The target was tubulin-specific chaperone A from Carpediemonas membranifera.

Target sequence: MEKQLKIKLGVVKRTTKDVYSYHKEVEEETAKLPSFTDEFKIKQQKESIAESKLMVRDSKKRLGTALAELKAMVSDNIAVETSEDGAEVKKAIKEAEEAIAME

Starting minibinder: SREERRELLRELREAIRQFREALQELREVIAEIRANAGPDDPFLSRRDRQQLNRAIQRLNRPLEAVIHWARKLARA

This is the structural model for those sequences.
Amino acid sequence: MEKQLKIKLGVVKRTTKDVYSYHKEVEEETAKLPSFTDEFKIKQQKESIAESKLMVRDSKKRLGTALAELKAMVSDNIAVETSEDGAEVKKAIKEAEEAIAME
Amino acid sequence: SREERRELLRELREAIRQFREALQELREVIAEIRANAGPDDPFLSRRDRQQLNRAIQRLNRPLEAVIHWARKLARA
């Protein structure tokens, strides 16, 4: 049980970071787009932005699944909520929910 | 013109630099996957495979740019 909790927590944490990383890529790439005048460069930048947007959506979907699994495991084990691990899990859940809610 | 060819060469060098950077990023992803492997984190998890595929695909745009600018330079 503690091993499975550690695994599920790790997945949530890493996938949360992925969501933010892809979102940052979208923002940075979009900000650069007006600086390009060459047709080929514009096309490449638009393709990069579209890819990054797909990765945001895909990572949010994966995070939602991972988050649901983590929540189910925590709800089955009340002792986890009162331990030092419980604080870490609660923080990770909150951060994952914020990442999913981000537009 | 000579100025046009210089600009195309500059674009080609930048595309090559970006390809090398993407290749280094792929190497870093592989290193991270190996460093995280262990009893609690299986090697080549689903997330690892997605990260690896992403890094491989990020090679495509710089490579396309290398080909694009090299062809333009050859015709100039």

All structures and binding effects here were computed, and would need experiments to confirm them.

## Candidate 1: Arg58 to Gln

Binder Arg58, on the second helix, formed a salt bridge with target Glu25. Substituting Gln left predicted binding about level. The binder took a different pose in which Gln58 only grazed target Val11, so this was no clean test of the bridge. The starting design remained the baseline.

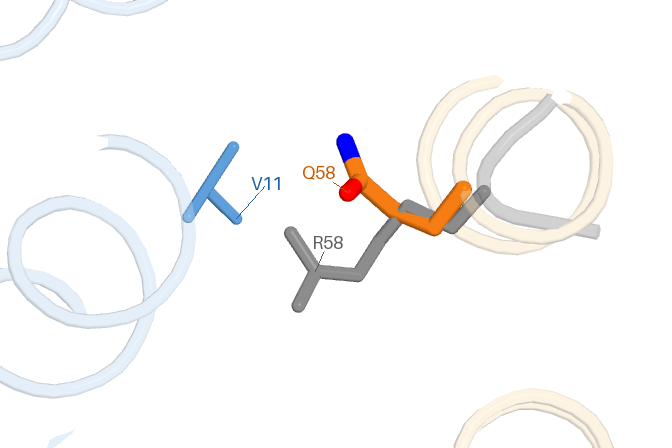
Arg58 to Gln near target Val11, with the old binder overlaid on the new pose, the old side chain gray, the new one orange and the target blue. Dashes in these pictures mark polar contacts in a single prediction; the text goes by what most predictions agree on, which may be fewer bonds.

## Candidate 2: Ala65 to Gln, His68 to Tyr

Both original residues sat on the second helix against target Phe40. The predicted effect was negative. The replacements still touched Phe40, and Gln65 hydrogen-bonded to target Gln44, but binder Glu64 and Trp69 lost Phe40, and Glu64 lost its salt bridge to target Lys43. The added bulk may have displaced these neighbors.

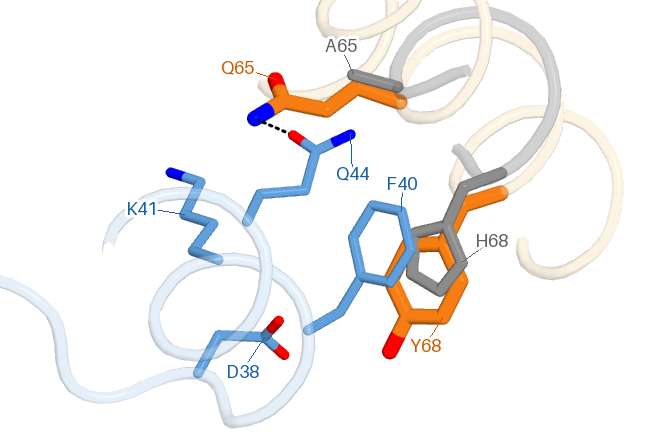
Ala65 to Gln and His68 to Tyr beside target Phe40 and Gln44.

## Candidate 3: Arg54 to Lys

Arg54, on the binder's second helix, lay against target Tyr22 and Met55 and paired with Glu25. Lys made little difference to predicted binding and was not kept. It preserved the packing without the salt bridge, suggesting that the bridge contributed little.

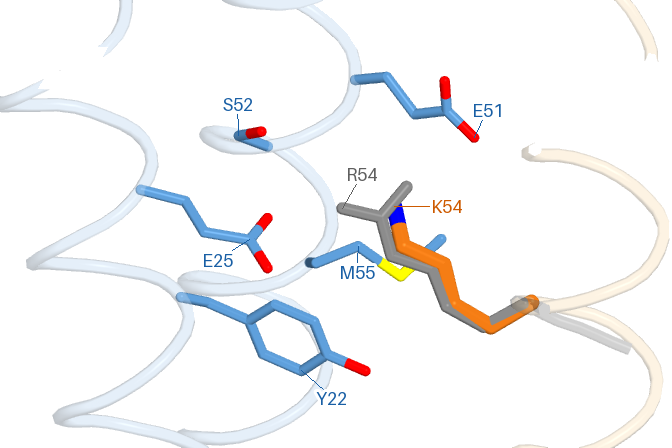
Arg54 to Lys among target Tyr22, Glu25 and Met55.

## Candidate 4: Arg54 to Gln

This substitution removed the charge facing target Tyr22, Met55 and Glu25. The predicted effect was again neutral, and the baseline stood. Gln54 only brushed Met55, so even the arginine's packing seemed dispensable.

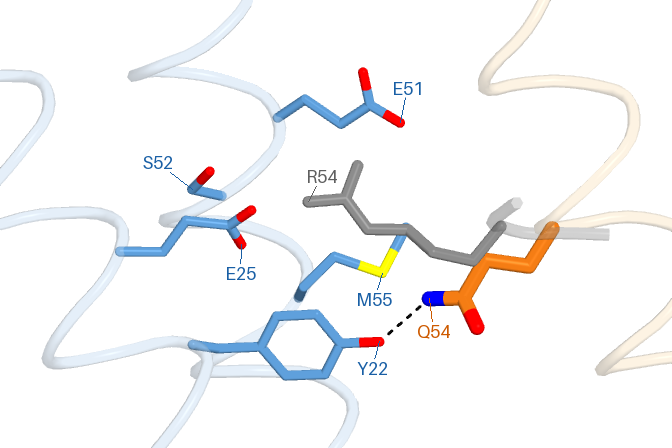
Arg54 to Gln among target Tyr22, Glu25 and Met55.

## Candidate 5: Asp41 to Phe, Arg46 to Gln, Gln50 to Met

Asp41, in the binder's loop, grazed target Arg14. On the second helix, Arg46 had no stable partner, while Gln50 hydrogen-bonded to target Arg62. Together the substitutions were predicted to improve binding, and this became the baseline.

Phe41 settled against target Ile7, Gln46 against Arg62, and Met50 against Met55 and Asp58. Binder Asp40 also gained packing with target Lys3. Matching hydrophobic side chains to Ile7 and Met55 plausibly helped, though no single substitution could be credited.

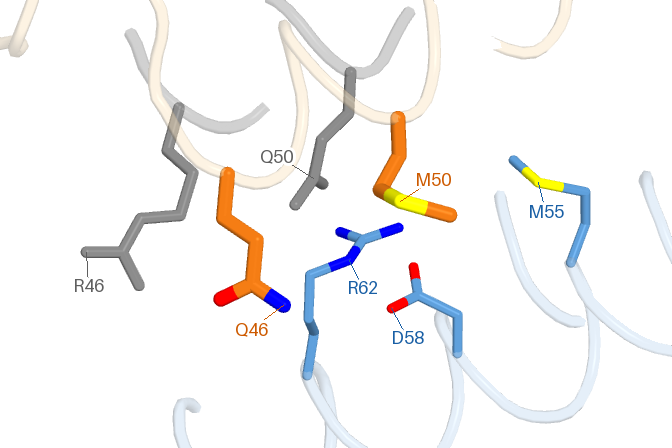
Gln50 to Met and Arg46 to Gln with target Met55, Asp58 and Arg62.

## Candidate 6: Gln46 to Tyr, Trp69 to Asn

Binder Gln46 touched target Arg62, and farther along the helix Trp69 covered target Asp38, Phe40 and Lys41. The predicted effect was strongly negative. Tyr46 kept Arg62 and added a hydrogen bond to target Asp58, but Asn69 made no lasting contact. Losing the broad tryptophan ring was the likelier cause.

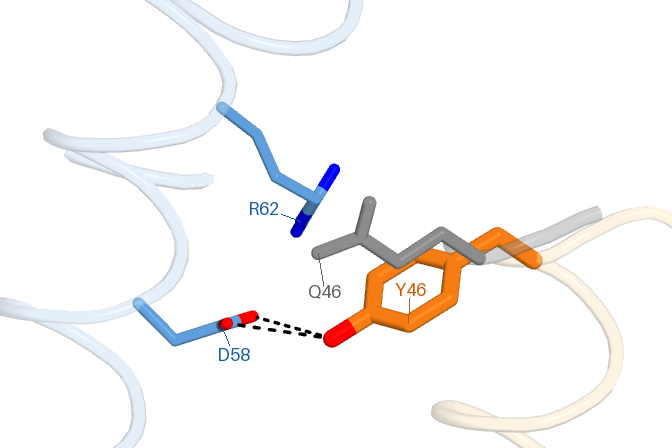
Gln46 to Tyr beside target Asp58 and Arg62.

## Candidate 7: Glu11 to Gly, Ala65 to Leu

Glu11, on the binder's first helix, formed a salt bridge with target Lys41, and Ala65 rested on target Phe40. This pair was predicted to impair binding severely. No reliable pose emerged, so contacts could not explain the result. In principle, glycine removes the charge and can weaken a helix, while leucine needs more room than alanine.

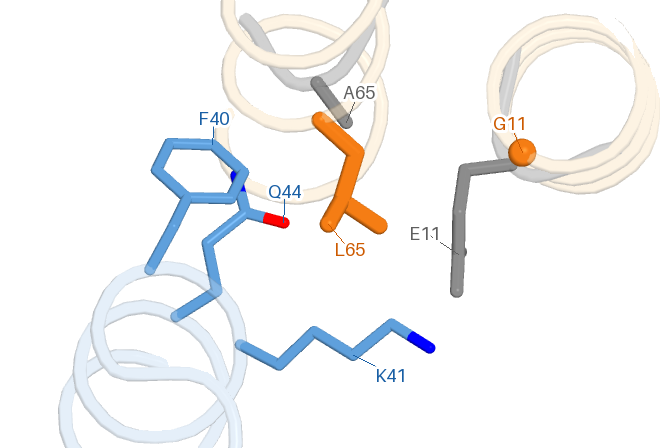
Ala65 to Leu and Glu11 to Gly, overlaid on the earlier pose, with target Phe40, Lys41 and Gln44.

## Candidate 8: Asp40 to Ala, Arg47 to Tyr, Lys72 to Arg

In the binder's loop, Asp40 paired with target Lys3. On the second helix, Arg47 bridged to target Asp18 while lying against the like-charged Arg14, and Lys72 skimmed target Asp38. Predicted binding hardly moved, and the baseline stayed.

Tyr47 lay against Arg14 and hydrogen-bonded to Asp18, Arg72 bridged to Asp38, and binder Met50 reached target Arg62. However, the loop let go of target Lys3 and Ile7, so gains and losses may have canceled.

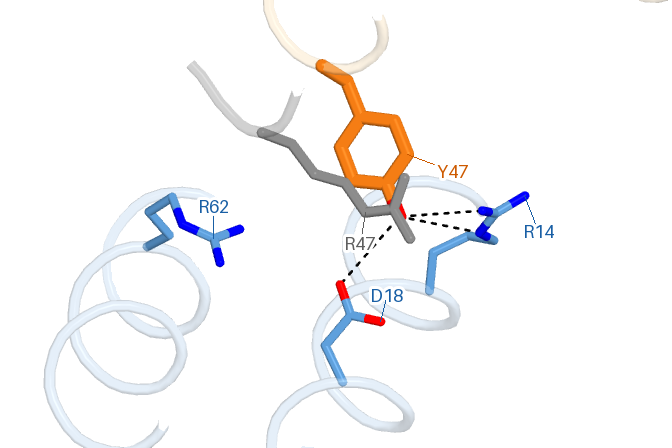
Arg47 to Tyr with target Arg14, Asp18 and Arg62.

## Candidate 9: Glu11 to Met, Arg47 to Lys, Met50 to Leu

Binder Glu11 and Arg47 held salt bridges to target Lys41 and Asp18, and Met50 touched target Met55 and Asp58. The combination was predicted to impair binding. Met11 still touched Lys41, but Lys47 and Leu50 found no stable partners, the pose shifted, and the loop lost target Lys3 and Ile7. Although chemically conservative, Lys and Leu may have lacked the necessary reach.

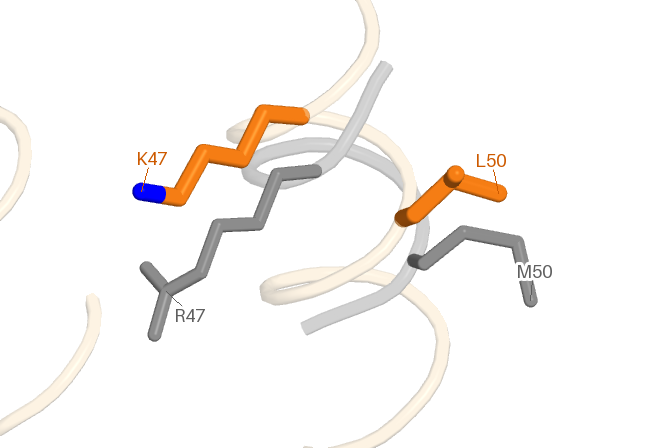
Arg47 to Lys and Met50 to Leu, with the old binder overlaid on the new pose.

## Candidate 10: Arg54 to His

Binder Arg54 still touched target Tyr22 and Met55 and bridged to Glu25. With His, the predicted effect was positive, giving a new baseline.

His54 kept that packing, added target Glu51, and hydrogen-bonded to both glutamates. Elsewhere, binder Arg58 gained a salt bridge to target Glu29, while the loop lost target Lys3 and Ile7. Since Lys and Gln had been neutral in the starting design, the benefit probably came from a compact ring able to both pack and hydrogen-bond.

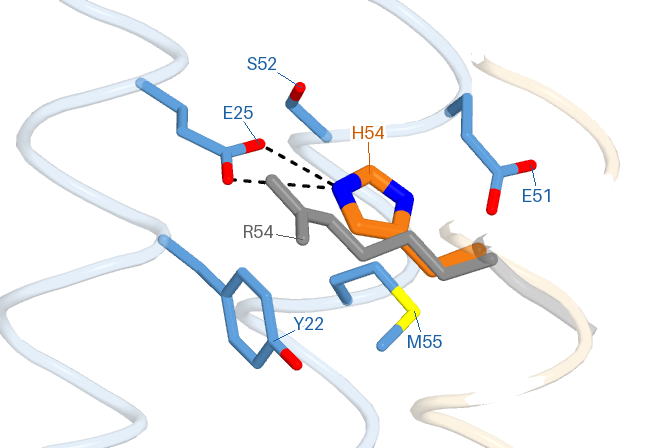
Arg54 to His among target Tyr22, Glu25, Glu51 and Met55.

## Candidate 11: Glu11 to Pro, Ala65 to Thr

Binder Glu11 paired with target Lys41, and Ala65 sat against target Phe40. Replacing them had a large negative predicted effect. Thr65 kept Phe40 and hydrogen-bonded to target Gln44, but Pro11 lost the bridge, and binder Trp69 came away from Phe40 and Lys41. Proline may have distorted the first helix, or branched threonine may have crowded the patch.

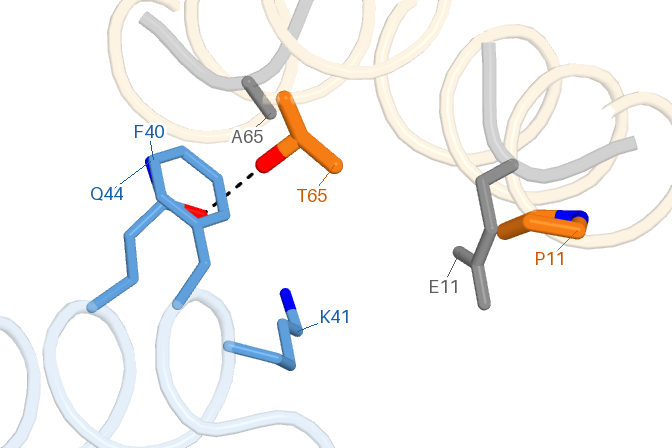
Ala65 to Thr and Glu11 to Pro with target Phe40, Lys41 and Gln44.

## Candidate 12: Asp40 to Gly, Gln57 to Ala

By now binder Asp40 had no consistent partner, while Gln57, on the second helix, touched target Glu51. These substitutions were predicted to improve binding, and both entered the baseline.

Ala57 kept the Glu51 contact, and Gly40 lightly brushed target Ile7 and Val11. Its loop neighbors gained more: Pro39 met target Ile7, and Phe41 met target Gly10 and Val11. A flexible, uncharged glycine may have let the loop settle onto this nonpolar surface, although Ala57 could also have contributed.

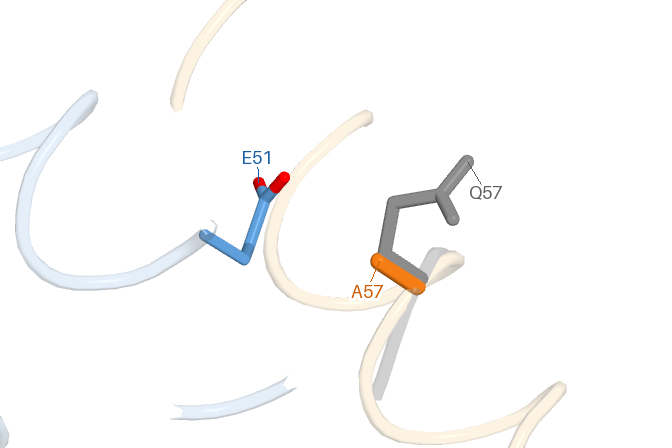
Gln57 to Ala beside target Glu51.

## Candidate 13: Phe41 to Leu, Met50 to Val, Arg58 to Thr

Binder Phe41 covered target Gly10, Val11 and Arg14, Met50 touched target Met55 and Asp58, and Arg58 paired with target Glu29. The predicted effect was sharply negative. The pose changed, and none of the new residues held a contact. Shortening all three side chains probably removed too much support.

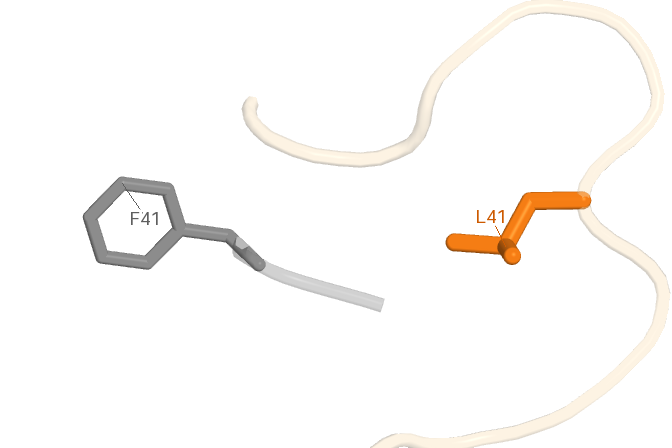
Phe41 to Leu, with the old binder overlaid on the new pose.

## Candidate 14: Phe41 to Asp, Pro42 to Glu, Arg58 to Gln

In the binder's loop, Phe41 lay on target Gly10, Val11 and Arg14, and Pro42 had no regular partner. Arg58 bridged to target Glu29. The substitutions were predicted to impair binding. Neither acidic residue engaged, Gln58 only grazed target Glu25, and binder Pro39 lost target Ile7. Charged side chains likely suited the nonpolar patch poorly.

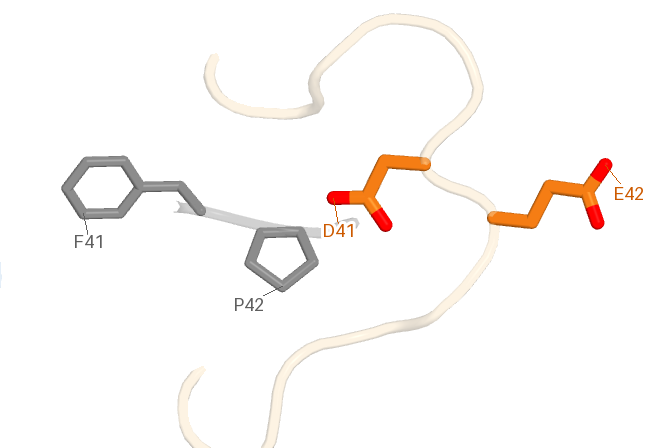
Phe41 to Asp and Pro42 to Glu, with the old binder overlaid on the new pose.

## Candidate 15: Arg34 to Glu, Phe41 to Asp, His54 to Arg

Arg34, on the binder's first helix, made no lasting contact. Phe41 covered target Gly10, Val11 and Arg14, and His54 engaged target Tyr22, Met55, Glu25 and Glu51. A large negative effect was predicted.

Glu34 and Asp41 found no partners. Arg54 kept the packing and bridged to Glu25, but lacked the Glu51 hydrogen bond. Binder Ala57 and Arg58 also lost their contacts, though Glu64 bridged to target Lys43. Giving up both rings was the probable cost.

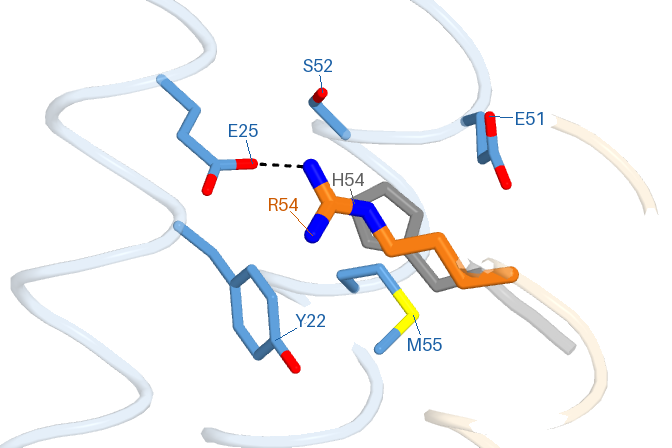
His54 to Arg among target Tyr22, Glu25, Glu51 and Met55.

## Candidate 16: Gly40 to Lys, Arg47 to Asn, Ala57 to Gln

Binder Gly40 skimmed target Ile7 and Val11, Arg47 engaged target Arg14 and Asp18, and Ala57 touched target Glu51. This set was predicted to impair binding greatly.

Lys40 had no stable partner, Asn47 hydrogen-bonded to target Arg62 instead, and Gln57 scarcely reached Glu51. The loop lost its packing on target Ile7, Gly10 and Val11. These losses apparently outweighed new contacts elsewhere, including salt bridges to target Glu25 and Glu51.

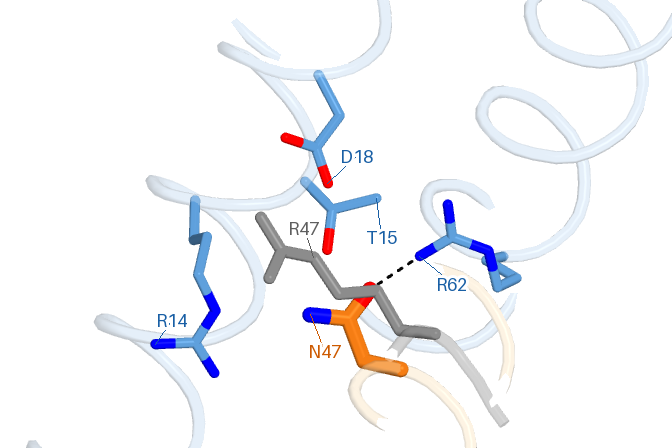
Arg47 to Asn with target Arg14, Asp18 and Arg62.

## What the predictions favor

Candidate 12 was the best design, with far better predicted binding than the start and a confidently modeled interface. It carried Asp40 to Gly, Asp41 to Phe, Arg46 to Gln, Gln50 to Met, Arg54 to His and Gln57 to Ala.

Final sequence: SREERRELLRELREAIRQFREALQELREVIAEIRANAGPGFPFLSQRDRMQLNHAIARLNRPLEAVIHWARKLARA

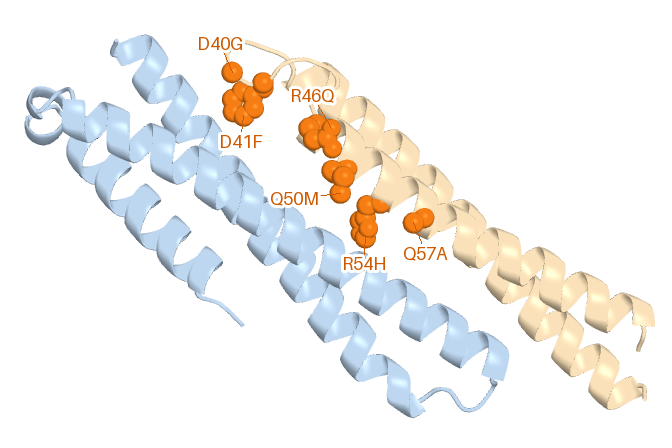
The final complex, with the target pale blue, the binder pale orange and side chains that differ from the start as orange spheres.

The predictions favored a binder loop lying close against target Ile7, Gly10 and Val11, with a tiny residue at position 40 and an aromatic one at 41. Along the second helix, they favored a long hydrophobic side chain at 50 for target Met55, a small one at 57, and histidine at 54 among target Tyr22, Glu25, Glu51 and Met55. Only the histidine's benefit was isolated by a single substitution. Around target Phe40 and Lys41, the preferred binder kept a small Ala65, a broad Trp69 and an acidic Glu11.

The predictions disfavored combinations that put charge back into the loop, shortened binder positions 47 or 50, enlarged position 65, removed Trp69, or placed Gly or Pro at 11. New hydrogen bonds and salt bridges did not rescue the candidates that pulled Trp69 off target Phe40 or Phe41 off target Gly10 and Val11.